Mutations in a minibinder designed against a DUF2313 protein

The target is a DUF2313 domain-containing protein from Kordiimonadales.

Target sequence: MTDFSDIDLIEDLPTLKMVPSFIEVIRHIPWFRTVGEQPSEAICTAADDYAASLGFPEAYAHFVPDWEEAAYALEANNYNSPGWEAEEQERASLTDRVLSVLDDQTFEMVFSHIASETIPVVEEYAEEVRDELLIMDEEFVVAVTGLAAQAIHQAALVMLTAEDEEHPLSKRIKLFELGRIPIGIQGTSFAIY

Starting binder sequence: SLARFADADLSEEEWRELFALVRKSGSGHALVYYDAARAYSQAYRALANSDDDDEEKRERLRQLRERTRSWLQKVVAELERR

This is the structural model for those sequences.
């Protein structure tokens, strides 16, 4: 295990002490467990909060019922949507803040460690959900693992910069914590699985 | 040239070279794909170093290697798109 309690690193970025507890939180998220189900009021509220925080308060959350529709929505969003651009601006801003105090090598080491402790666990959840829902698409596991990996990276940046639960990327990971997958915001439509 | 990185057997120096390219690209997608590839490569090494030697282990090693290659191909594709 990488030791982030090194005095030199802690002086540069004290939040590095929180990496082990962050990993434990991520590993225990019920990844993908409620996809396709009728959303609770808590899930609906979380979706509205996220869209509003990202600058799209008029977007209406559309909960897609199965992976076929989710995959179609993912392809339709194709990372060119205004929602994606807003998410990327938030990520890039947080990245710049972390790199103002960490060099590239340390940044890679921290994020590589987080990924190595979380992504294989997320994959296991994806495989379980694939089997439970009888999803036949061979790309399902890789696709949802990639979406989760993005959310994990974003949440790690939020944690390292000491942003709170009101940050848009904190609200984004909250949807995964509730077992859902935000797909994209386009116009007044927010697709979520 | 970049195709050389889509090999699941990257050295530590090759990982560092790839990371520098990913950072220079400014692409958040490339960075996430890099993280995933790195995670599966490290999982492969950890499993390969275990004392077990059975068919389940060999099948998991093949899977981890293929996952590593798949994510590296995504990194390369993203870097080439830019």
């Amino acid at each position: 295990m990488t030791d982030f309690s090194d005095i030199d690193l802690i002086e540069d970025l004290p939040t590095l002490k929180m990496v082990p507890s962050f990993i434990e939180v991520i590993r225990h998220i019920p990844w993908f467990r409620t996809v396709g189900e009728q959303p609770s009021e808590a899930i609906c509220t979380a979706a509205d909060d996220y869209a509003a925080s990202l600058g799209f308060p008029e977007a209406y959350a559309h909960f897609v019922p199965d992976w076929e529709e989710a995959a179609y929505a993912l392809e339709a969003n194709n990372y060119n949507s205004p929602g994606w651009e807003a998410e990327e601006q938030e990520r890039a801003s947080l990245t710049d803040r972390v790199l103002s105090v960490l060099d590239d090598q340390t940044f890679e080491m921290v994020f590589s460690h987080i990924a190595s402790e979380t992504i294989p666990v997320v994959e296991e959840y994806a495989e379980e959900v694939r089997d439970e829902l009888l999803i036949m698409d061979e790309e399902f596991v890789v696709a949802v693992t990639g979406l989760a990996a993005q959310a994990i990276h974003q949440a790690a940046l939020v944690m390292l910069t000491a942003e709170d639960e009101e940050h848009p990327l904190s609200k984004r990971i909250k949807l995964f914590e509730l077992g859902r997958i935000p797909i994209g915001i386009q116009g007044t439509s927010f697709a979520i699985y | 040239s970049l195709a050389r990185f889509a090999d699941a057997d990257l050295s530590e120096e090759e990982w560092r070279e790839l990371f520098a390219l990913v950072r220079k690209s400014g692409s958040g997608h490339a960075l996430v794909y890099y993280d995933a590839a790195r995670a599966y490569s490290q999982a492969y090494r950890a499993l390969a170093n275990s004392d077990d030697d059975d068919e389940e282990k060999r099948e998991r090693l093949r899977q981890l290697r293929e996952r590593t290659r798949s994510w590296l191909q995504k990194v390369v594709a993203e870097l080439e798109r830019r």

All structures here are computer models, and every effect on binding is predicted from their interfaces rather than measured.

The first mutant has alanine in place of the binder's Asn49, and it outperforms the starting design in silico. Neither side chain at this helix 2 position keeps a contact with the target. A hydrogen bond appears elsewhere, between binder Glu78 and target Tyr79, but nothing at the mutated site explains the gain. This mutant becomes the running best.

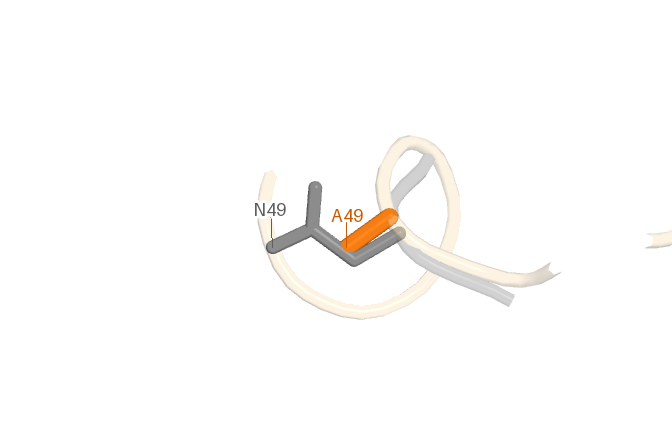
Alanine in place of binder Asn49, with the old side chain gray and the new one orange; target residues, blue in close-ups, are too distant to appear here. Here and below, any dashes link polar atoms that lie close in one sampled model; the text counts only contacts that most of the models share.

Isoleucine in place of Ala36, together with isoleucine in place of Glu78, gives stronger predicted binding. On helix 2, Ala36 only grazes the target's Ile119, whereas Ile36 rests against both Ile119 and Ala149. On helix 3, Ile78 gives up the hydrogen bond to target Tyr79. Binder Arg81 also leaves Tyr79, and binder Tyr40 leaves Ile119. Better filling of a nonpolar patch may outweigh these losses, though the credit cannot be divided between the mutations. Both are carried forward.

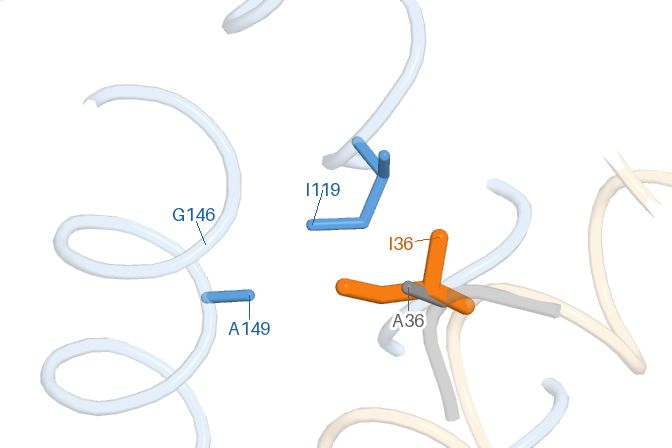
Isoleucine in place of binder Ala36, with target Ile119, Gly146 and Ala149.

With histidine in place of Arg23, on helix 1, the binder underperforms the running best in silico. Arginine lies against the target's Leu99 and Asp104 and forms a salt bridge with the aspartate. Histidine keeps only the Leu99 contact. Its short, polar, mostly uncharged ring may be a poor substitute for both the charge and the flexible hydrocarbon stem of arginine. Arg23 stays.

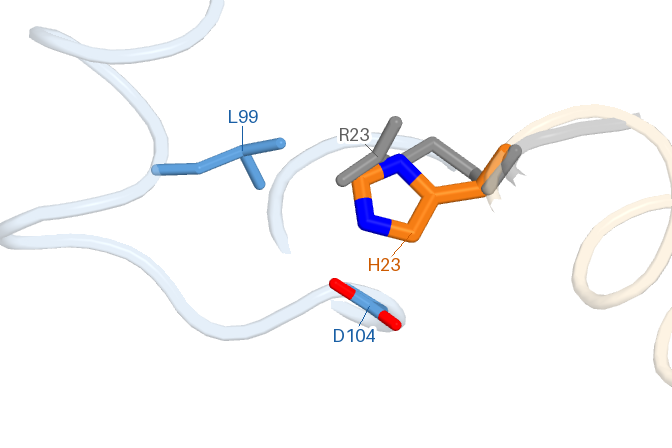
Histidine in place of binder Arg23, with target Leu99 and Asp104.

Valine in place of Ile36 leaves predicted binding about the same. One carbon smaller, valine still meets target Ile119 but no longer reaches Ala149, while the binder's Tyr40 regains its contact with Ile119. The site seems to accept either branched side chain, perhaps because a neighbor takes up the slack. The running best keeps Ile36.

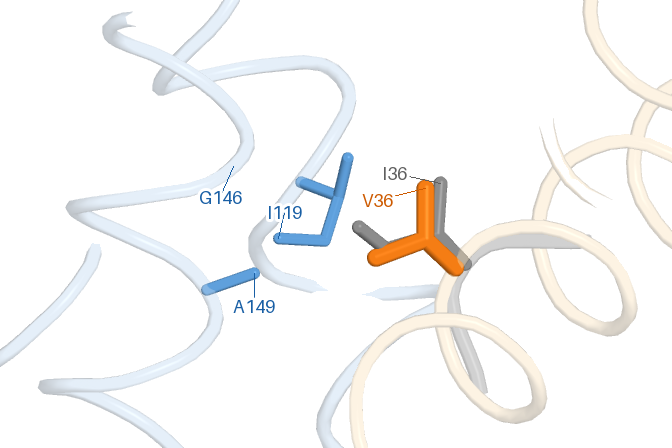
Valine in place of binder Ile36, with target Ile119, Gly146 and Ala149.

The next mutant carries methionine in place of Phe19, and its predicted binding is far weaker. From helix 1, the phenyl ring lies across the target's Asp104, Phe107 and Glu108. Methionine touches only Glu108, and binder Asp35 also loses its contact with target Phe111. A thin, flexible chain probably cannot cover the surface that a broad ring does, even though both are hydrophobic. Phe19 is retained.

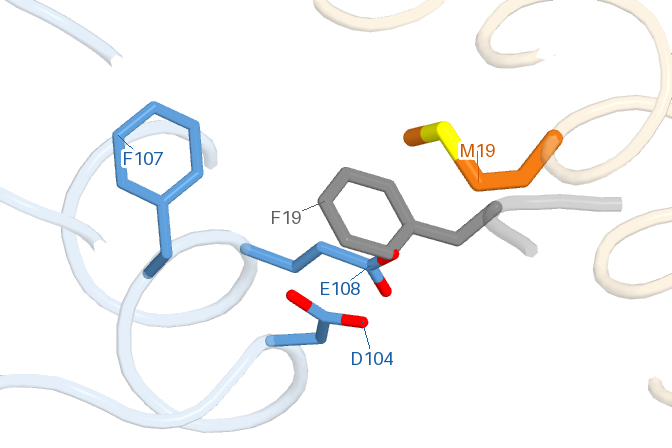
Methionine in place of binder Phe19, with target Asp104, Phe107 and Glu108.

Phenylalanine in place of Asp35, on helix 2, outperforms the running best in silico. The aspartate touches target Phe111 and makes a hydrogen bond to His153. The ring gives up that bond but settles among the target's Phe107, Glu108, Phe111, Ser112 and His153. Elsewhere, binder Ala39 and Tyr40 close onto target Ile119, and the backbone of binder Gly28 loses a hydrogen bond to target Glu88. A largely aromatic site with a glutamate at its edge plausibly suits a phenyl ring better than a negative charge. Phe35 joins the running best.

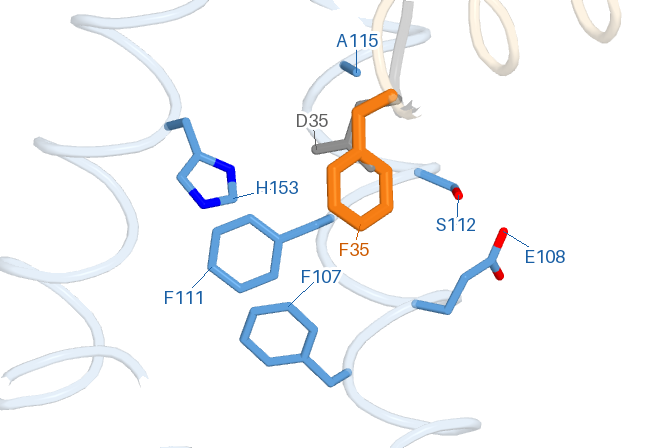
Phenylalanine in place of binder Asp35, with target Phe107, Glu108, Phe111, Ser112, Ala115 and His153.

A mutant with phenylalanine in place of Leu31 and leucine in place of Arg81 performs on a par with the running best in silico. Position 31, on helix 2, exchanges a contact with target His153 for one with Phe107. Position 81, on helix 3, has no lasting contact in either form. Binder Arg23 now meets target Leu99, and the backbones of binder Gly26 and Gly28 form hydrogen bonds to target Arg91 and Glu88, respectively. These additions bring no evident net benefit, and neither mutation is kept.

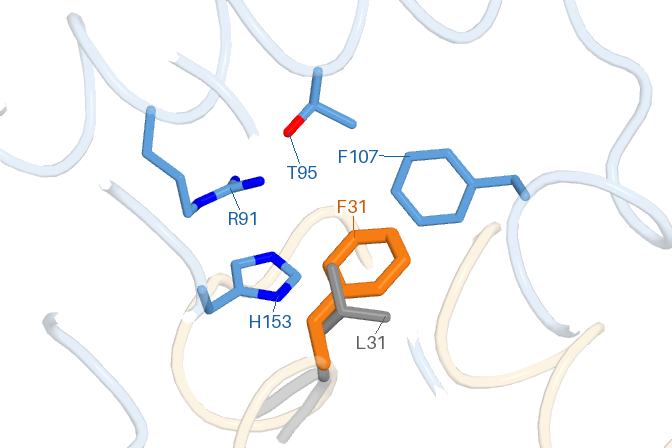
Phenylalanine in place of binder Leu31, with target Arg91, Thr95, Phe107 and His153.

Glutamate in place of Gln42 makes little difference to predicted binding. The helix 2 glutamine merely brushes the target's Ser112 and Ser116, and glutamate brushes only Ser116. The hydrogen bond from binder Gly28 to target Glu88 returns. At the rim of the interface, the new charge can probably stay in water at little cost. Gln42 remains.

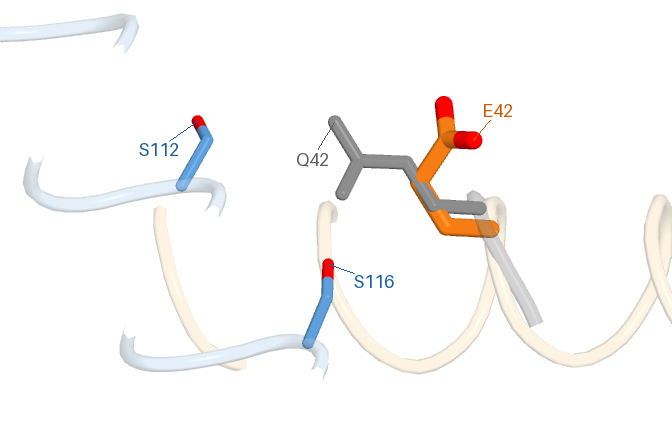
Glutamate in place of binder Gln42, with target Ser112 and Ser116.

With leucine in place of Gln63, on helix 3, predicted binding is essentially unchanged. Glutamine is in glancing contact with target Glu123 and Glu127, and leucine with Glu123 alone. The binder's Arg67 loses its salt bridge to Glu123, while its Gly28 regains the bond to target Glu88. These shifts may cancel, or each may matter little. The mutation is set aside.

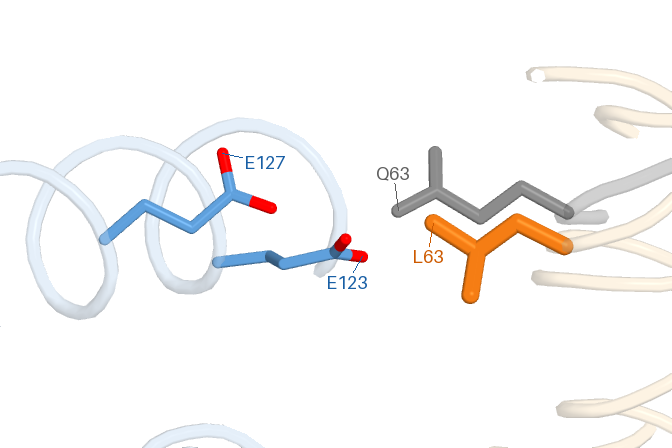
Leucine in place of binder Gln63, with target Glu123 and Glu127.

Tryptophan in place of Ile36 underperforms the running best in silico by a wide margin. Where isoleucine sits against target Ile119 and Ala149, the indole keeps Ile119, leaves Ala149 and spreads over Val142, Thr145 and Gly146. Around it, binder Ala39 and Tyr40 part from Ile119, and binder Trp71 parts from Gly146, although the Gly28 backbone again bonds to target Glu88. The large ring appears to make its contacts by crowding out its neighbors. Ile36 is retained.

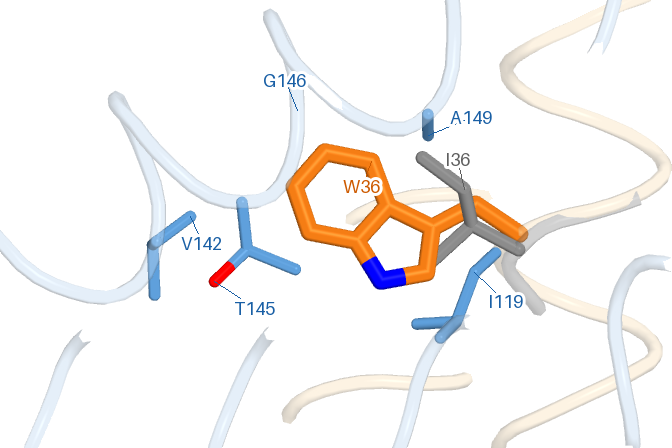
Tryptophan in place of binder Ile36, with target Ile119, Val142, Thr145, Gly146 and Ala149.

Glutamine in place of Phe35 weakens predicted binding. It keeps the contact with target Phe111 and makes hydrogen bonds to the side chain and backbone of Ser112, but the ring's packing against Phe107, Glu108 and His153 is gone. Binder Leu31 reaches Phe107 and binder Gly28 bonds to target Glu88, without making up the difference. Polar groups must shed water to pair with each other, which may be why they repay less here than aromatic packing. Phe35 stays.

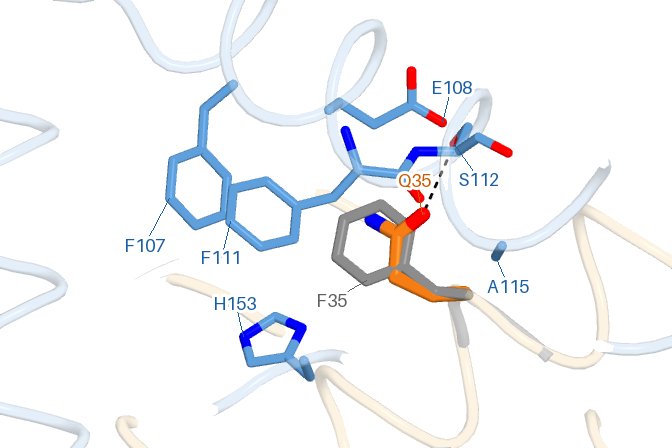
Glutamine in place of binder Phe35, with target Phe107, Glu108, Phe111, Ser112, Ala115 and His153.

Arginine in place of Gln63, combined with leucine in place of Arg81, roughly matches the running best in silico. Arg63 turns the glutamine's faint contacts into salt bridges with target Glu123 and Glu127, while position 81 still has no settled partner. Exposed ion pairs often yield little because water competes for the charges, and that may be the case here. Neither mutation is carried forward.

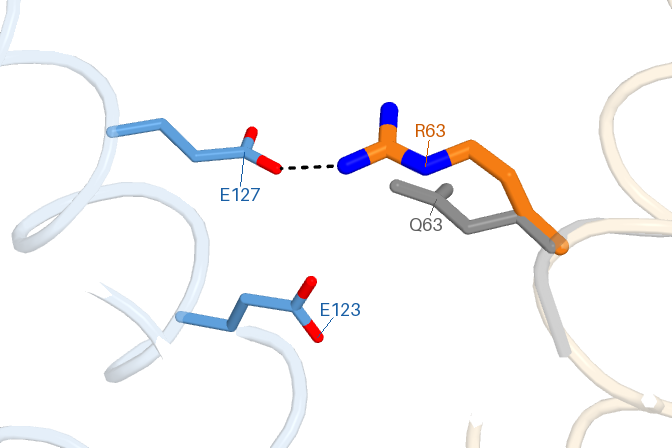
Arginine in place of binder Gln63, with target Glu123 and Glu127.

Glutamine in place of Arg81 has no appreciable effect on predicted binding. Neither residue holds a contact with the target, and the rest of the interface is undisturbed. This end of helix 3 seems to contribute little, and the running best keeps its arginine.

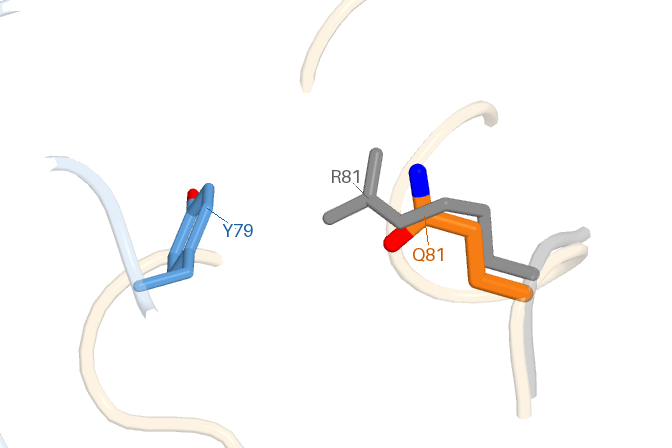
Glutamine in place of binder Arg81, with target Tyr79.

With leucine in place of Phe19, predicted binding is much weaker. Like methionine, leucine keeps the contact with target Glu108 and loses those with Asp104 and Phe107. The return of the bond between binder Gly28 and target Glu88 does not compensate. That both aliphatic side chains fall short in the same way suggests a need for the reach and flat face of a ring. Phe19 remains.

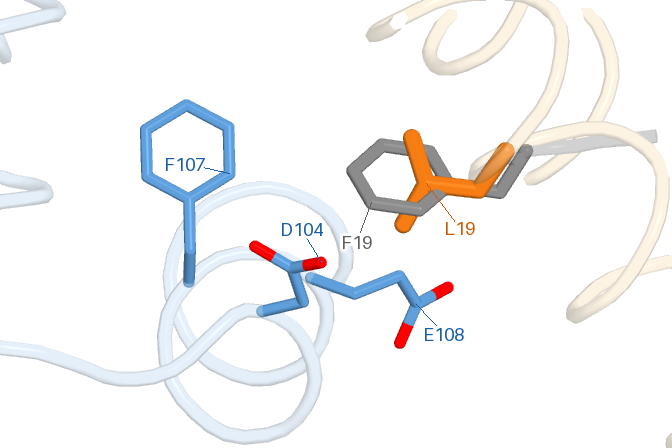
Leucine in place of binder Phe19, with target Asp104, Phe107 and Glu108.

A mutant with methionine in place of Arg23 comes out about level with the running best in silico. The salt bridge to target Asp104 disappears, but methionine lies against target Leu99, and binder Leu31 gains a contact with target Phe107. The bridge thus appears replaceable. A flexible nonpolar chain may compensate better than histidine does, although the histidine mutant also differs in having Asp35. The mutation is not adopted.

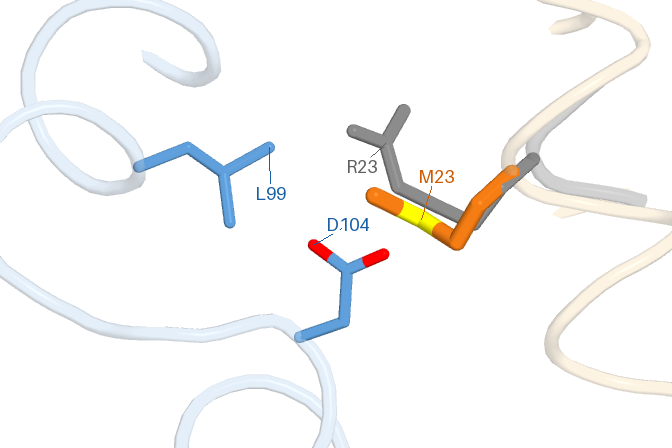
Methionine in place of binder Arg23, with target Leu99 and Asp104.

The best design overall has phenylalanine in place of Asp35, isoleucine in place of both Ala36 and Glu78, and alanine in place of Asn49. It far outperforms the starting design in silico, and its interface is predicted with confidence.

Final binder sequence: SLARFADADLSEEEWRELFALVRKSGSGHALVYYFIARAYSQAYRALAASDDDDEEKRERLRQLRERTRSWLQKVVAILERR

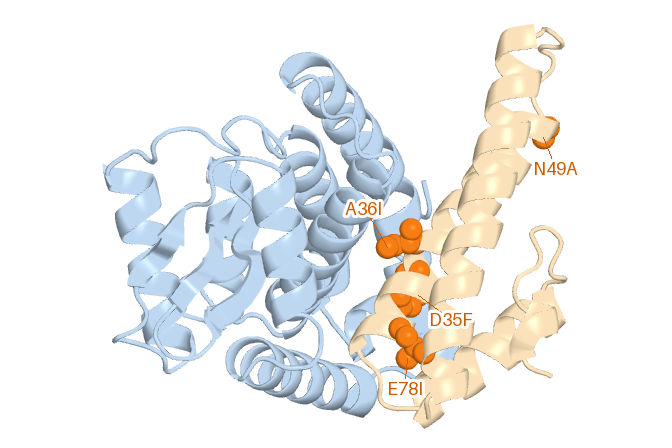
The whole final complex, with the target pale blue, the binder pale orange and the side chains that differ from the start as orange spheres.

Against this target, the predictions favor aromatic rings at binder positions 19 and 35. Both meet the target's Phe107 and Glu108, and the ring at 35 extends to Phe111, Ser112 and His153. At position 36 they favor a modest branched side chain, isoleucine or valine, against target Ile119. Position 23 accepts a long, flexible residue, either arginine paired with target Asp104 or methionine against Leu99.

In the model, further contacts surround this center, though no mutant tests the residues directly. Binder His29 meets target Tyr79 and Trp84, binder Val32 meets Ala149, Gln150 and His153, and binder Trp71 covers Val142 and Gly146. The binder's Tyr34 and Arg38 engage target Glu108, and its Tyr40, Arg60 and Arg67 engage target Glu123.

The mutations tried at binder positions 31, 42, 63 and 81 offer no clear predicted gain, even when they add salt bridges. The predictions favor avoiding aliphatic side chains at 19, histidine at 23, acidic or amide side chains at 35, and a residue as bulky as tryptophan at 36.